# Tuning a helical minibinder against a DUF3168 protein

The starting design is a 74-residue minibinder that lays two helices across the β-strands of its target, a DUF3168 domain-containing protein from Pseudomonadota.

Target sequence: MTAIGWELQQAVIEALQGDSEIMAIANGIYDFVPETAAMPYVRAAVVSSRPWSAKTFDGREDVVRLDIWSESLSRQTVLTLMDLARTRLTSAALSMTGATVVLVNFEFGEIIAEPDGEALHGVMRFRVLAQ

Starting binder: MLSYEQLREIMNMLVREAEESPDDRELVRFVRRFLEMLYESIREALEEDPESEELQEFFEEVSRKKDEFRERYR

The predicted pose of the binder on its target:
């Protein structure tokens, strides 16, 4: 586990936890989802990490995935959390002490409906360049 | 996220480095990705502040660099 990869993982969770609008809806923001987790919740993880370097720039390209789970009968809960998370992570709230966030892009989001209709699953992907 | 001035400087340095080493395929791929990400970041910022002349000018500059780079290093 690299120091930058672990630090970004923590920074994402802390950024989301620090947003009062998110926390008014979500019961928790997790790296590892406990069996006792109550929906709605957000799981956040760095799922890919690639170093890159140039003469004038040495850094990493990381991919962050969010999984948002809700038992709401309405898509609004998941869509609201996705919008809030997008805004939060693409703002200055995402920061680290051991590395500098160069750019953060939101790449896509989608909702996957459970076949029985009892839960909704939002998926989001962000790309982070850090040095 | 870095400031727009810092991002412009990184953009210019990366483009120059690729010009000096055009056969370095990994560098070219990296610079292409950076320009694409910067373009999208500024586009989103403009959606939130469409009257910003500074963002409009930077968007045009980055758009031009992105397109020129894509054409030069196909």
């Amino acid at each position: 586990m690299t120091a930058i990869g672990w630090e970004l993982q923590q920074a994402v969770i802390e950024a989301l936890q620090g947003d009062s609008e998110i926390m008014a809806i979500a019961n928790g923001i997790y790296d590892f989802v406990p069996e006792t987790a109550a929906m709605p919740y957000v799981r956040a993880a760095v799922v890919s990490s690639r170093p890159w370097s140039a003469k004038t720039f040495d850094g990493r390209e990381d991919v962050v995935r969010l999984d948002i789970w809700s038992e709401s009968l309405s898509r609004q809960t998941v869509l609201t959390l996705m919008d809030l998370a997008r805004t939060r992570l693409t703002s200055a709230a995402l920061s680290m002490t051991g590395a500098t966030v160069v750019l953060v892009n939101f790449e896509f989001g989608e909702i996957i409906a459970e076949p029985d209709g009892e839960a909704l699953h939002g998926v989001m992907r962000f790309r982070v360049l850090a040095q | 996220m870095l400031s727009y001035e810092q991002l412009r400087e990184i953009m210019n340095m990366l483009v120059r480095e690729a010009e000096e080493s055009p056969d370095d395929r990994e560098l070219v791929r990296f610079v292409r990705r950076f320009l694409e990400m910067l373009y999208e970041s500024i586009r989103e910022a403009l959606e939130e502040d469409p009257e910003s002349e500074e963002l409009q000018e930077f968007f045009e500059e980055v758009s031009r660099k992105k397109d020129e780079f894509r054409e030069r290093y196909r």

In what follows, residues numbered below 50 belong to the binder, and the rest to the target. The binder's N-terminal loop runs beside target residues T100 to L103. Its first helix reaches A54 to F57, while the second crosses W52, L103 and N105 and forms salt bridges with E61 and R86.

All structures and outcomes here are computed predictions, with no binding measured at the bench. Each candidate is built on the best design so far and compared with it.

## M to V at position 37

The binder's M37, in the second helix, lies against the target's L103, N105, R127 and L129, with a backbone hydrogen bond to N105. Valine is predicted to diminish binding sharply.

Of those contacts, only L103 remains. A short, β-branched side chain probably cannot span this patch, and it also suits a helix less well.

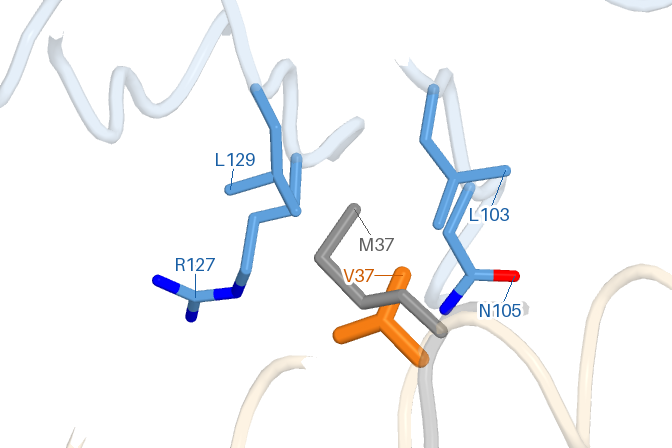
M to V at position 37 near L103, N105, R127 and L129, with the old side chain gray, the new one orange and target residues blue. Each close-up shows one of several predicted models, with close polar atoms joined by dashes; the discussion ignores those that don't recur across predictions.

## E to G at position 17, R to V at 33, L to I at 38

E17, in the first helix, touches A54 and hydrogen-bonds to K55 and T56. In the second helix, R33 pairs with E61 beside R127, and L38 rests on L103. This candidate underperforms in silico.

Glycine makes no lasting contact, and the other replacements only graze their partners. With all three sites weakened, the cost cannot be assigned to one.

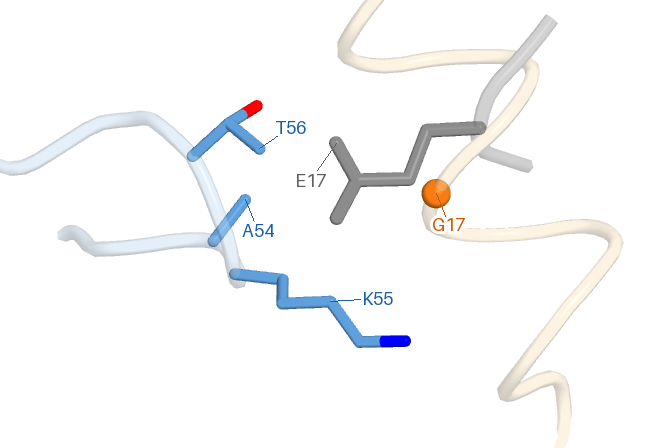
E to G at position 17, with the target's A54, K55 and T56.

## L to Y at position 2, F to L at 30, M to L at 37

L2 sits against T100 and V102, its backbone bonded to V101. F30, in the second helix, leans on W52, and M37 covers the patch around N105. The combination is a predicted loss.

Y2 adds a hydrogen bond to Q131 and L30 reaches S53, but L37 gives up its packing against L103, N105 and L129. Thinner coverage there may contribute, though no mutation is isolated.

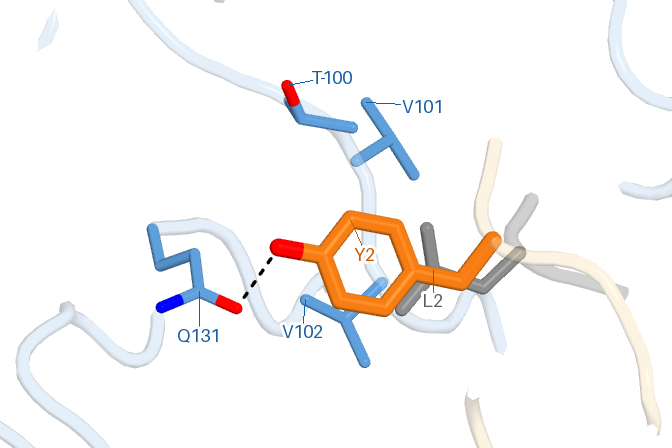
L to Y at position 2, beside the target's T100, V101, V102 and Q131.

## L to N at position 14

L14, in the first helix, only brushes A54 and F57. Asparagine is predicted to destabilize the complex.

N14 does touch W52 and F57, but I10 loses F57 and the N-terminal backbone bond to V101 disappears. A polar amide is probably a poor fit among these aromatic rings.

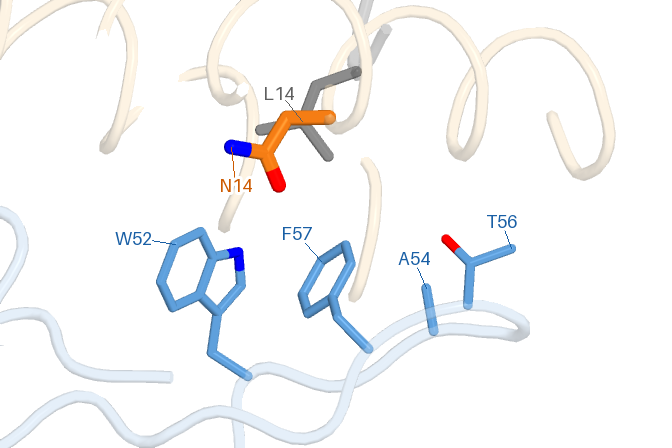
L to N at position 14, among the target's W52, A54, T56 and F57.

## F to M at position 30

F30 presses its ring against the target's W52. Methionine is predicted to boost binding, and this becomes the best design so far.

M30 keeps the same partner, while F34 gains L129 and R33 eases away from the like-charged R127. The contacts do not fully explain the gain, but a flexible, unbranched chain may fit the tryptophan more comfortably.

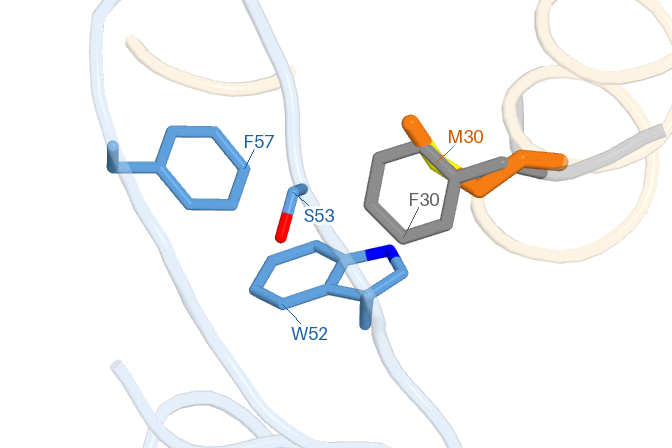
F to M at position 30, with the target's W52, S53 and F57.

## L to F at position 2, M to S at 13, M to L at 37

With M30 carried forward, L2 still touches T100 and V102, M13 in the first helix rests on F57, and M37 spans its patch. The result is a large predicted loss.

F2 adds Q131, and L37 keeps R127, L129 and the backbone bond to N105. S13 hydrogen-bonds to T56, but both it and L14 are now off F57, and L38 leaves L103. Lost hydrophobic packing is a plausible cause, with no single mutation proven responsible.

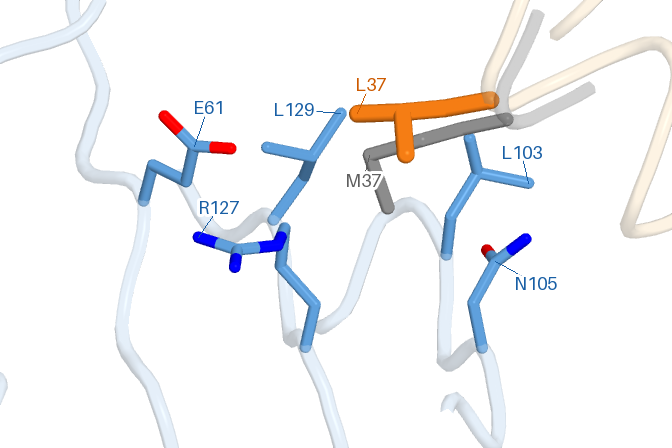
M to L at position 37, near the target's E61, L103, N105, R127 and L129.

## L to F at position 2

L2 lies along T100 and V102, with its backbone bond to V101. Phenylalanine on its own leaves predicted binding about the same and is not kept.

The ring extends to Q131, and M1 shifts from L103 to A92 and V101. This site seems to have room for a larger group without rewarding it.

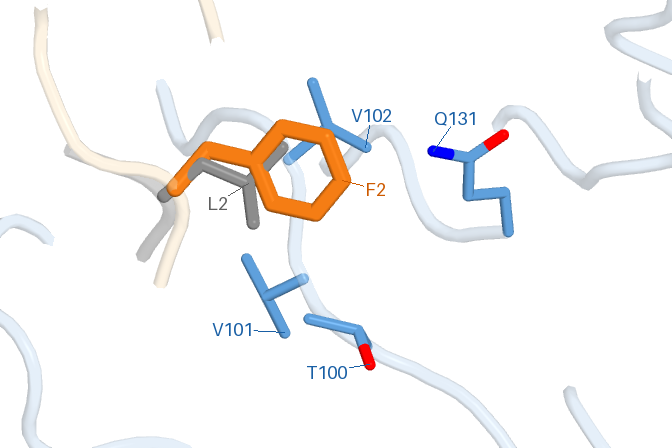
L to F at position 2, alongside the target's T100, V101, V102 and Q131.

## R to H at position 33

R33 forms a salt bridge with the target's E61. Histidine performs comparably in silico, so arginine stays.

H33 hydrogen-bonds to the same glutamate, suggesting that a polar partner is enough and a full positive charge is optional.

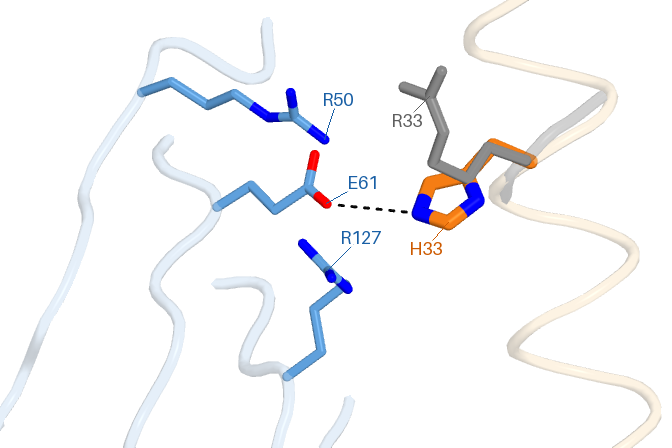
R to H at position 33, with the target's R50, E61 and R127.

## M to Y at position 1, M to Y at 30, S to V at 41

M1 touches L103, M30 touches W52, and S41, in the second helix, sits just within reach of L103 and N105. Together these mutations are predicted to diminish binding.

Y1 finds A92, L94 and V101, Y30 stays on W52, and V41 meets L103. However, the backbone bonds to V101 and N105 vanish. Bulkier side chains may be nudging the binder out of place.

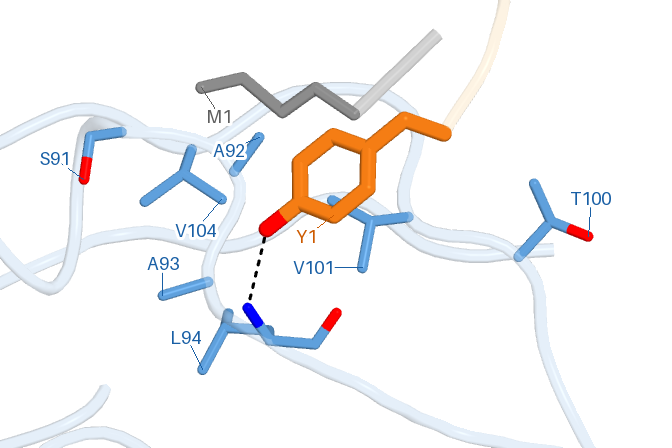
M to Y at position 1, with the target's S91 to L94, T100, V101 and V104.

## M to L at position 13, E to R at 17, S to A at 41

M13 rests on F57, E17 hydrogen-bonds to the K55 backbone, and S41 skims L103 and N105. The candidate underperforms in silico.

L13 loses steady contact, R17 only grazes T56, and A41 remains marginal. The first helix's looser hold is a likely factor, and arginine brings a positive charge toward the target's lysine.

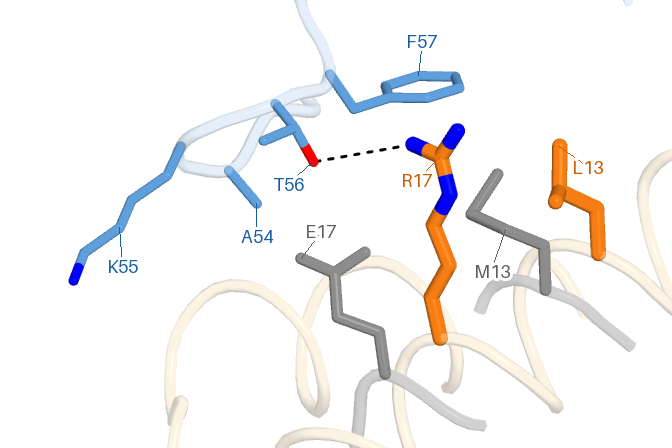
E to R at position 17 and M to L at 13, by the target's A54, K55, T56 and F57.

## E to Q at position 44

E44, in the second helix, pairs with the target's R86. Glutamine makes no appreciable difference to predicted binding and is not adopted.

Q44 hydrogen-bonds to the F106 backbone while the binder's E48 takes over R86, which could mask any cost.

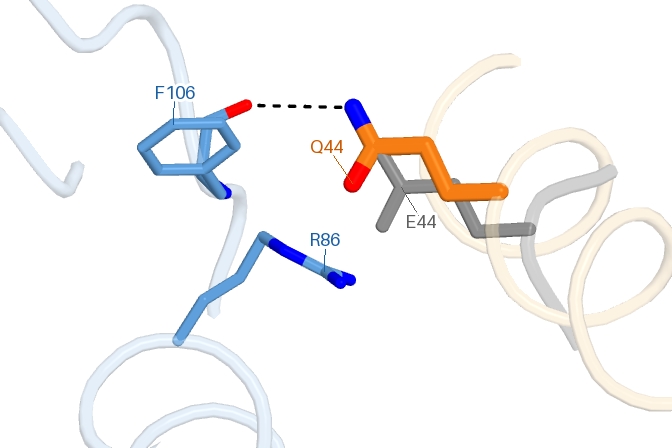
E to Q at position 44, near the target's R86 and F106.

## E to I at position 44

Here a hydrophobic residue replaces the same salt-bridging glutamate. The complex is predicted to be about as stable as before, and E44 stays.

I44 has no lasting target contact, and no substitute bridge appears. The pairing with R86 therefore seems to contribute little.

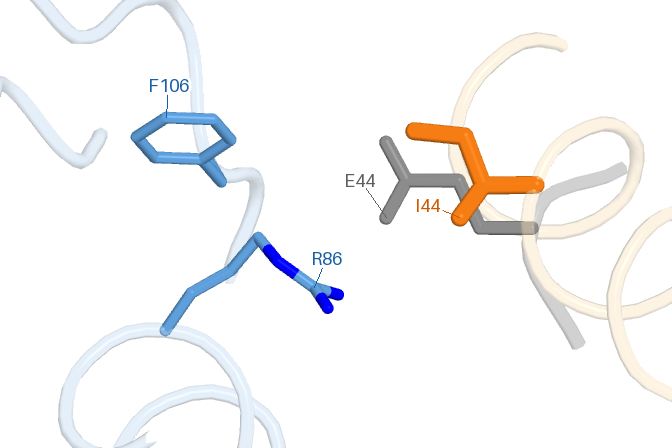
E to I at position 44, with the target's R86 and F106.

## M to K at position 1, L to F at 14, E to F at 44

M1 contacts L103, L14 contacts F57, and E44 bridges to R86. This set is predicted to destabilize the complex.

K1 bonds to the T90 backbone, F14 spreads over W52, A54 and F57, and F44 makes only glancing contact. The V101 backbone bond and L7's contact with V102 are lost. Since position 44 tolerates other substitutions, the trouble more likely lies at 1 or 14.

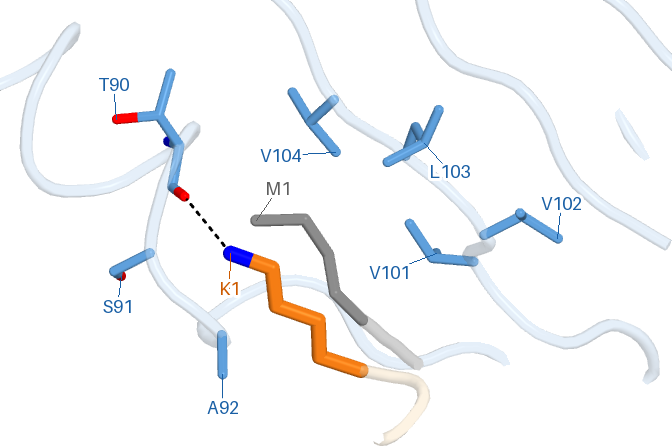
M to K at position 1, with the target's T90, S91, A92, V101, V102, L103 and V104.

## M to F at position 13, F to Y at 34, E to Q at 40

M13 lies on F57. In the second helix, F34 nestles among W52, L103 and L129, and E40 brushes N105. Predicted binding holds roughly level, and none of the mutations is kept.

F13 and Y34 preserve their packing partners, and Q40 hydrogen-bonds to N105 and the F106 backbone. These additions may be offset by the lost bonds to the V101 and K55 backbones.

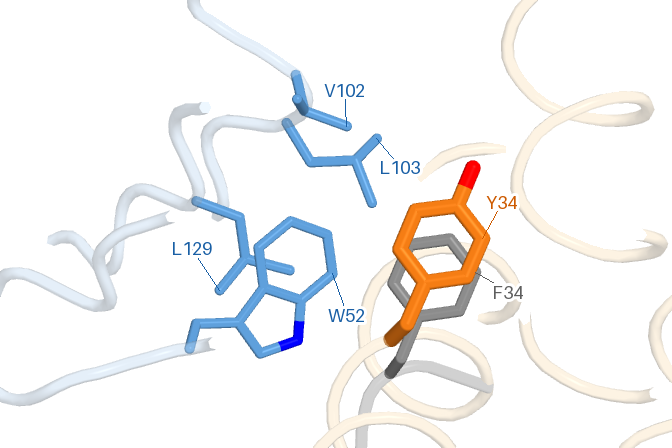
F to Y at position 34, among the target's W52, V102, L103 and L129.

## F to Q at position 34

F34 fills the hydrophobic patch of W52, L103 and L129. Glutamine brings a steep predicted loss.

Q34 still reaches W52 and L129 but loses L103, and the binder's contacts with V101 and V102 weaken too. Given that tyrosine is tolerated in the previous combination, this site probably needs a broad hydrophobic face such as a ring provides.

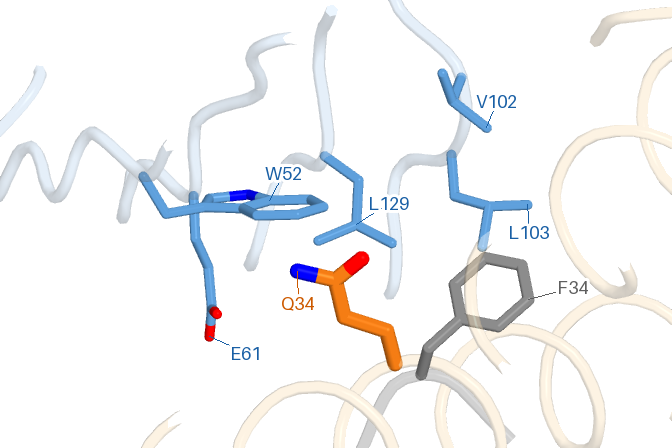
F to Q at position 34, with the target's W52, E61, V102, L103 and L129.

## M to L at position 30

M30 lies against the target's W52. Leucine underperforms it in silico.

L30 adds contact with S53 and a backbone hydrogen bond to W52, so missing contacts are not the explanation. Its branched shape may fit less easily, and the binder's R29 and R33 now approach the like-charged R50 and R127, respectively.

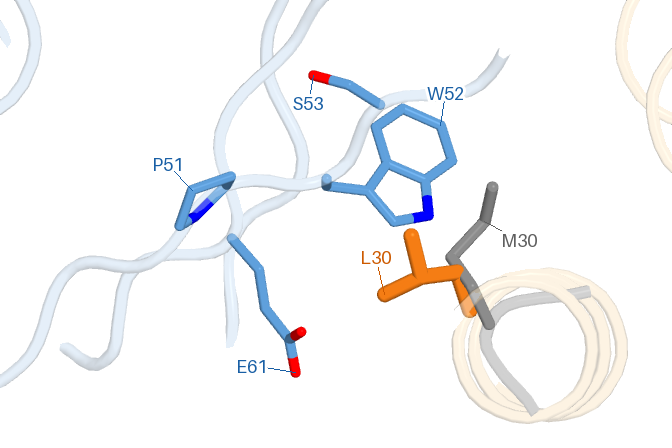
M to L at position 30, beside the target's P51, W52, S53 and E61.

## L to F at position 2, M to L at 37, S to N at 41

L2 touches T100 and V102, M37 covers L103, N105, R127 and L129, and S41 hardly reaches L103 and N105. The trio is predicted to stabilize the complex and becomes the best design so far.

F2 adds Q131, while L37 holds R127, L129 and the backbone bond to N105. N41 settles against L103 and hydrogen-bonds to N105 and the V104 backbone, as an amide is well suited to do. The other two mutations fare poorly alongside S13, so N41 plausibly drives the gain, although it is never tested alone.

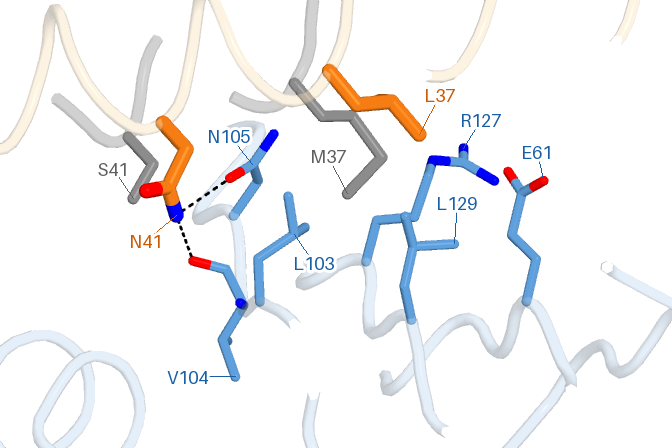
M to L at position 37 and S to N at 41, with the target's E61, L103, V104, N105, R127 and L129.

## E to S at position 17, E to D at 20, R to A at 33

In the updated binder, E17 bonds to the K55 backbone, E20 grazes K55, and R33 pairs with E61 near R50 and R127. Shortening all three is predicted to diminish binding severely.

None of the replacements keeps a steady contact. These polar anchors appear to matter collectively, though their individual shares are unknown.

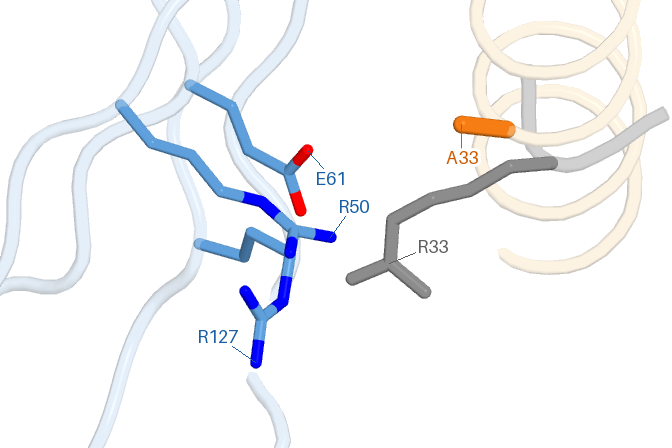
R to A at position 33, near the target's R50, E61 and R127.

## What this target wants from a binder

The best design overall carries L to F at position 2, F to M at 30, M to L at 37 and S to N at 41. It far outperforms the start in silico, with a confidently predicted interface.

Final binder: MFSYEQLREIMNMLVREAEESPDDRELVRMVRRFLELLYENIREALEEDPESEELQEFFEEVSRKKDEFRERYR

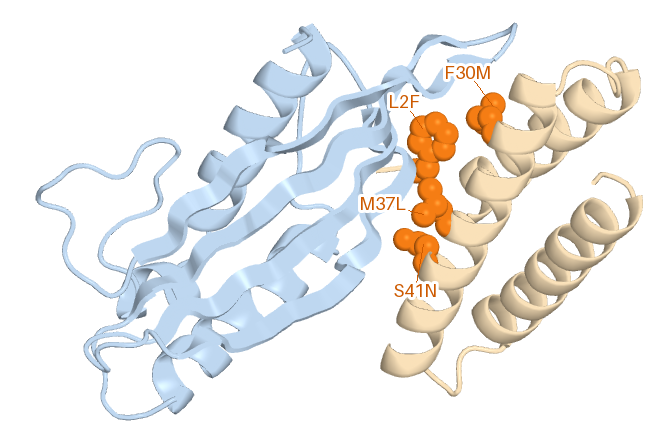
The final complex, with the target pale blue, the binder pale orange and side chains that differ from the start as orange spheres.

The predictions favor a hydrophobic center: flexible methionine at binder position 30 against W52, an aromatic ring at 34 over W52 and L129, and methionine or, in the right company, leucine at 37. Hydrophobic residues at 10, 13 and 14 cover F57, and either leucine or phenylalanine serves at 2.

Around that center, they favor polar groups long enough to reach their partners: glutamate at 17 for the K55 backbone, arginine or histidine at 33 for E61, and probably asparagine at 41 for V104 and N105. Position 44 is forgiving. They disfavor valine at 37, polar amides at 14 or 34, leucine in place of methionine at 30, and trimming the side chains at 17 and 33 together.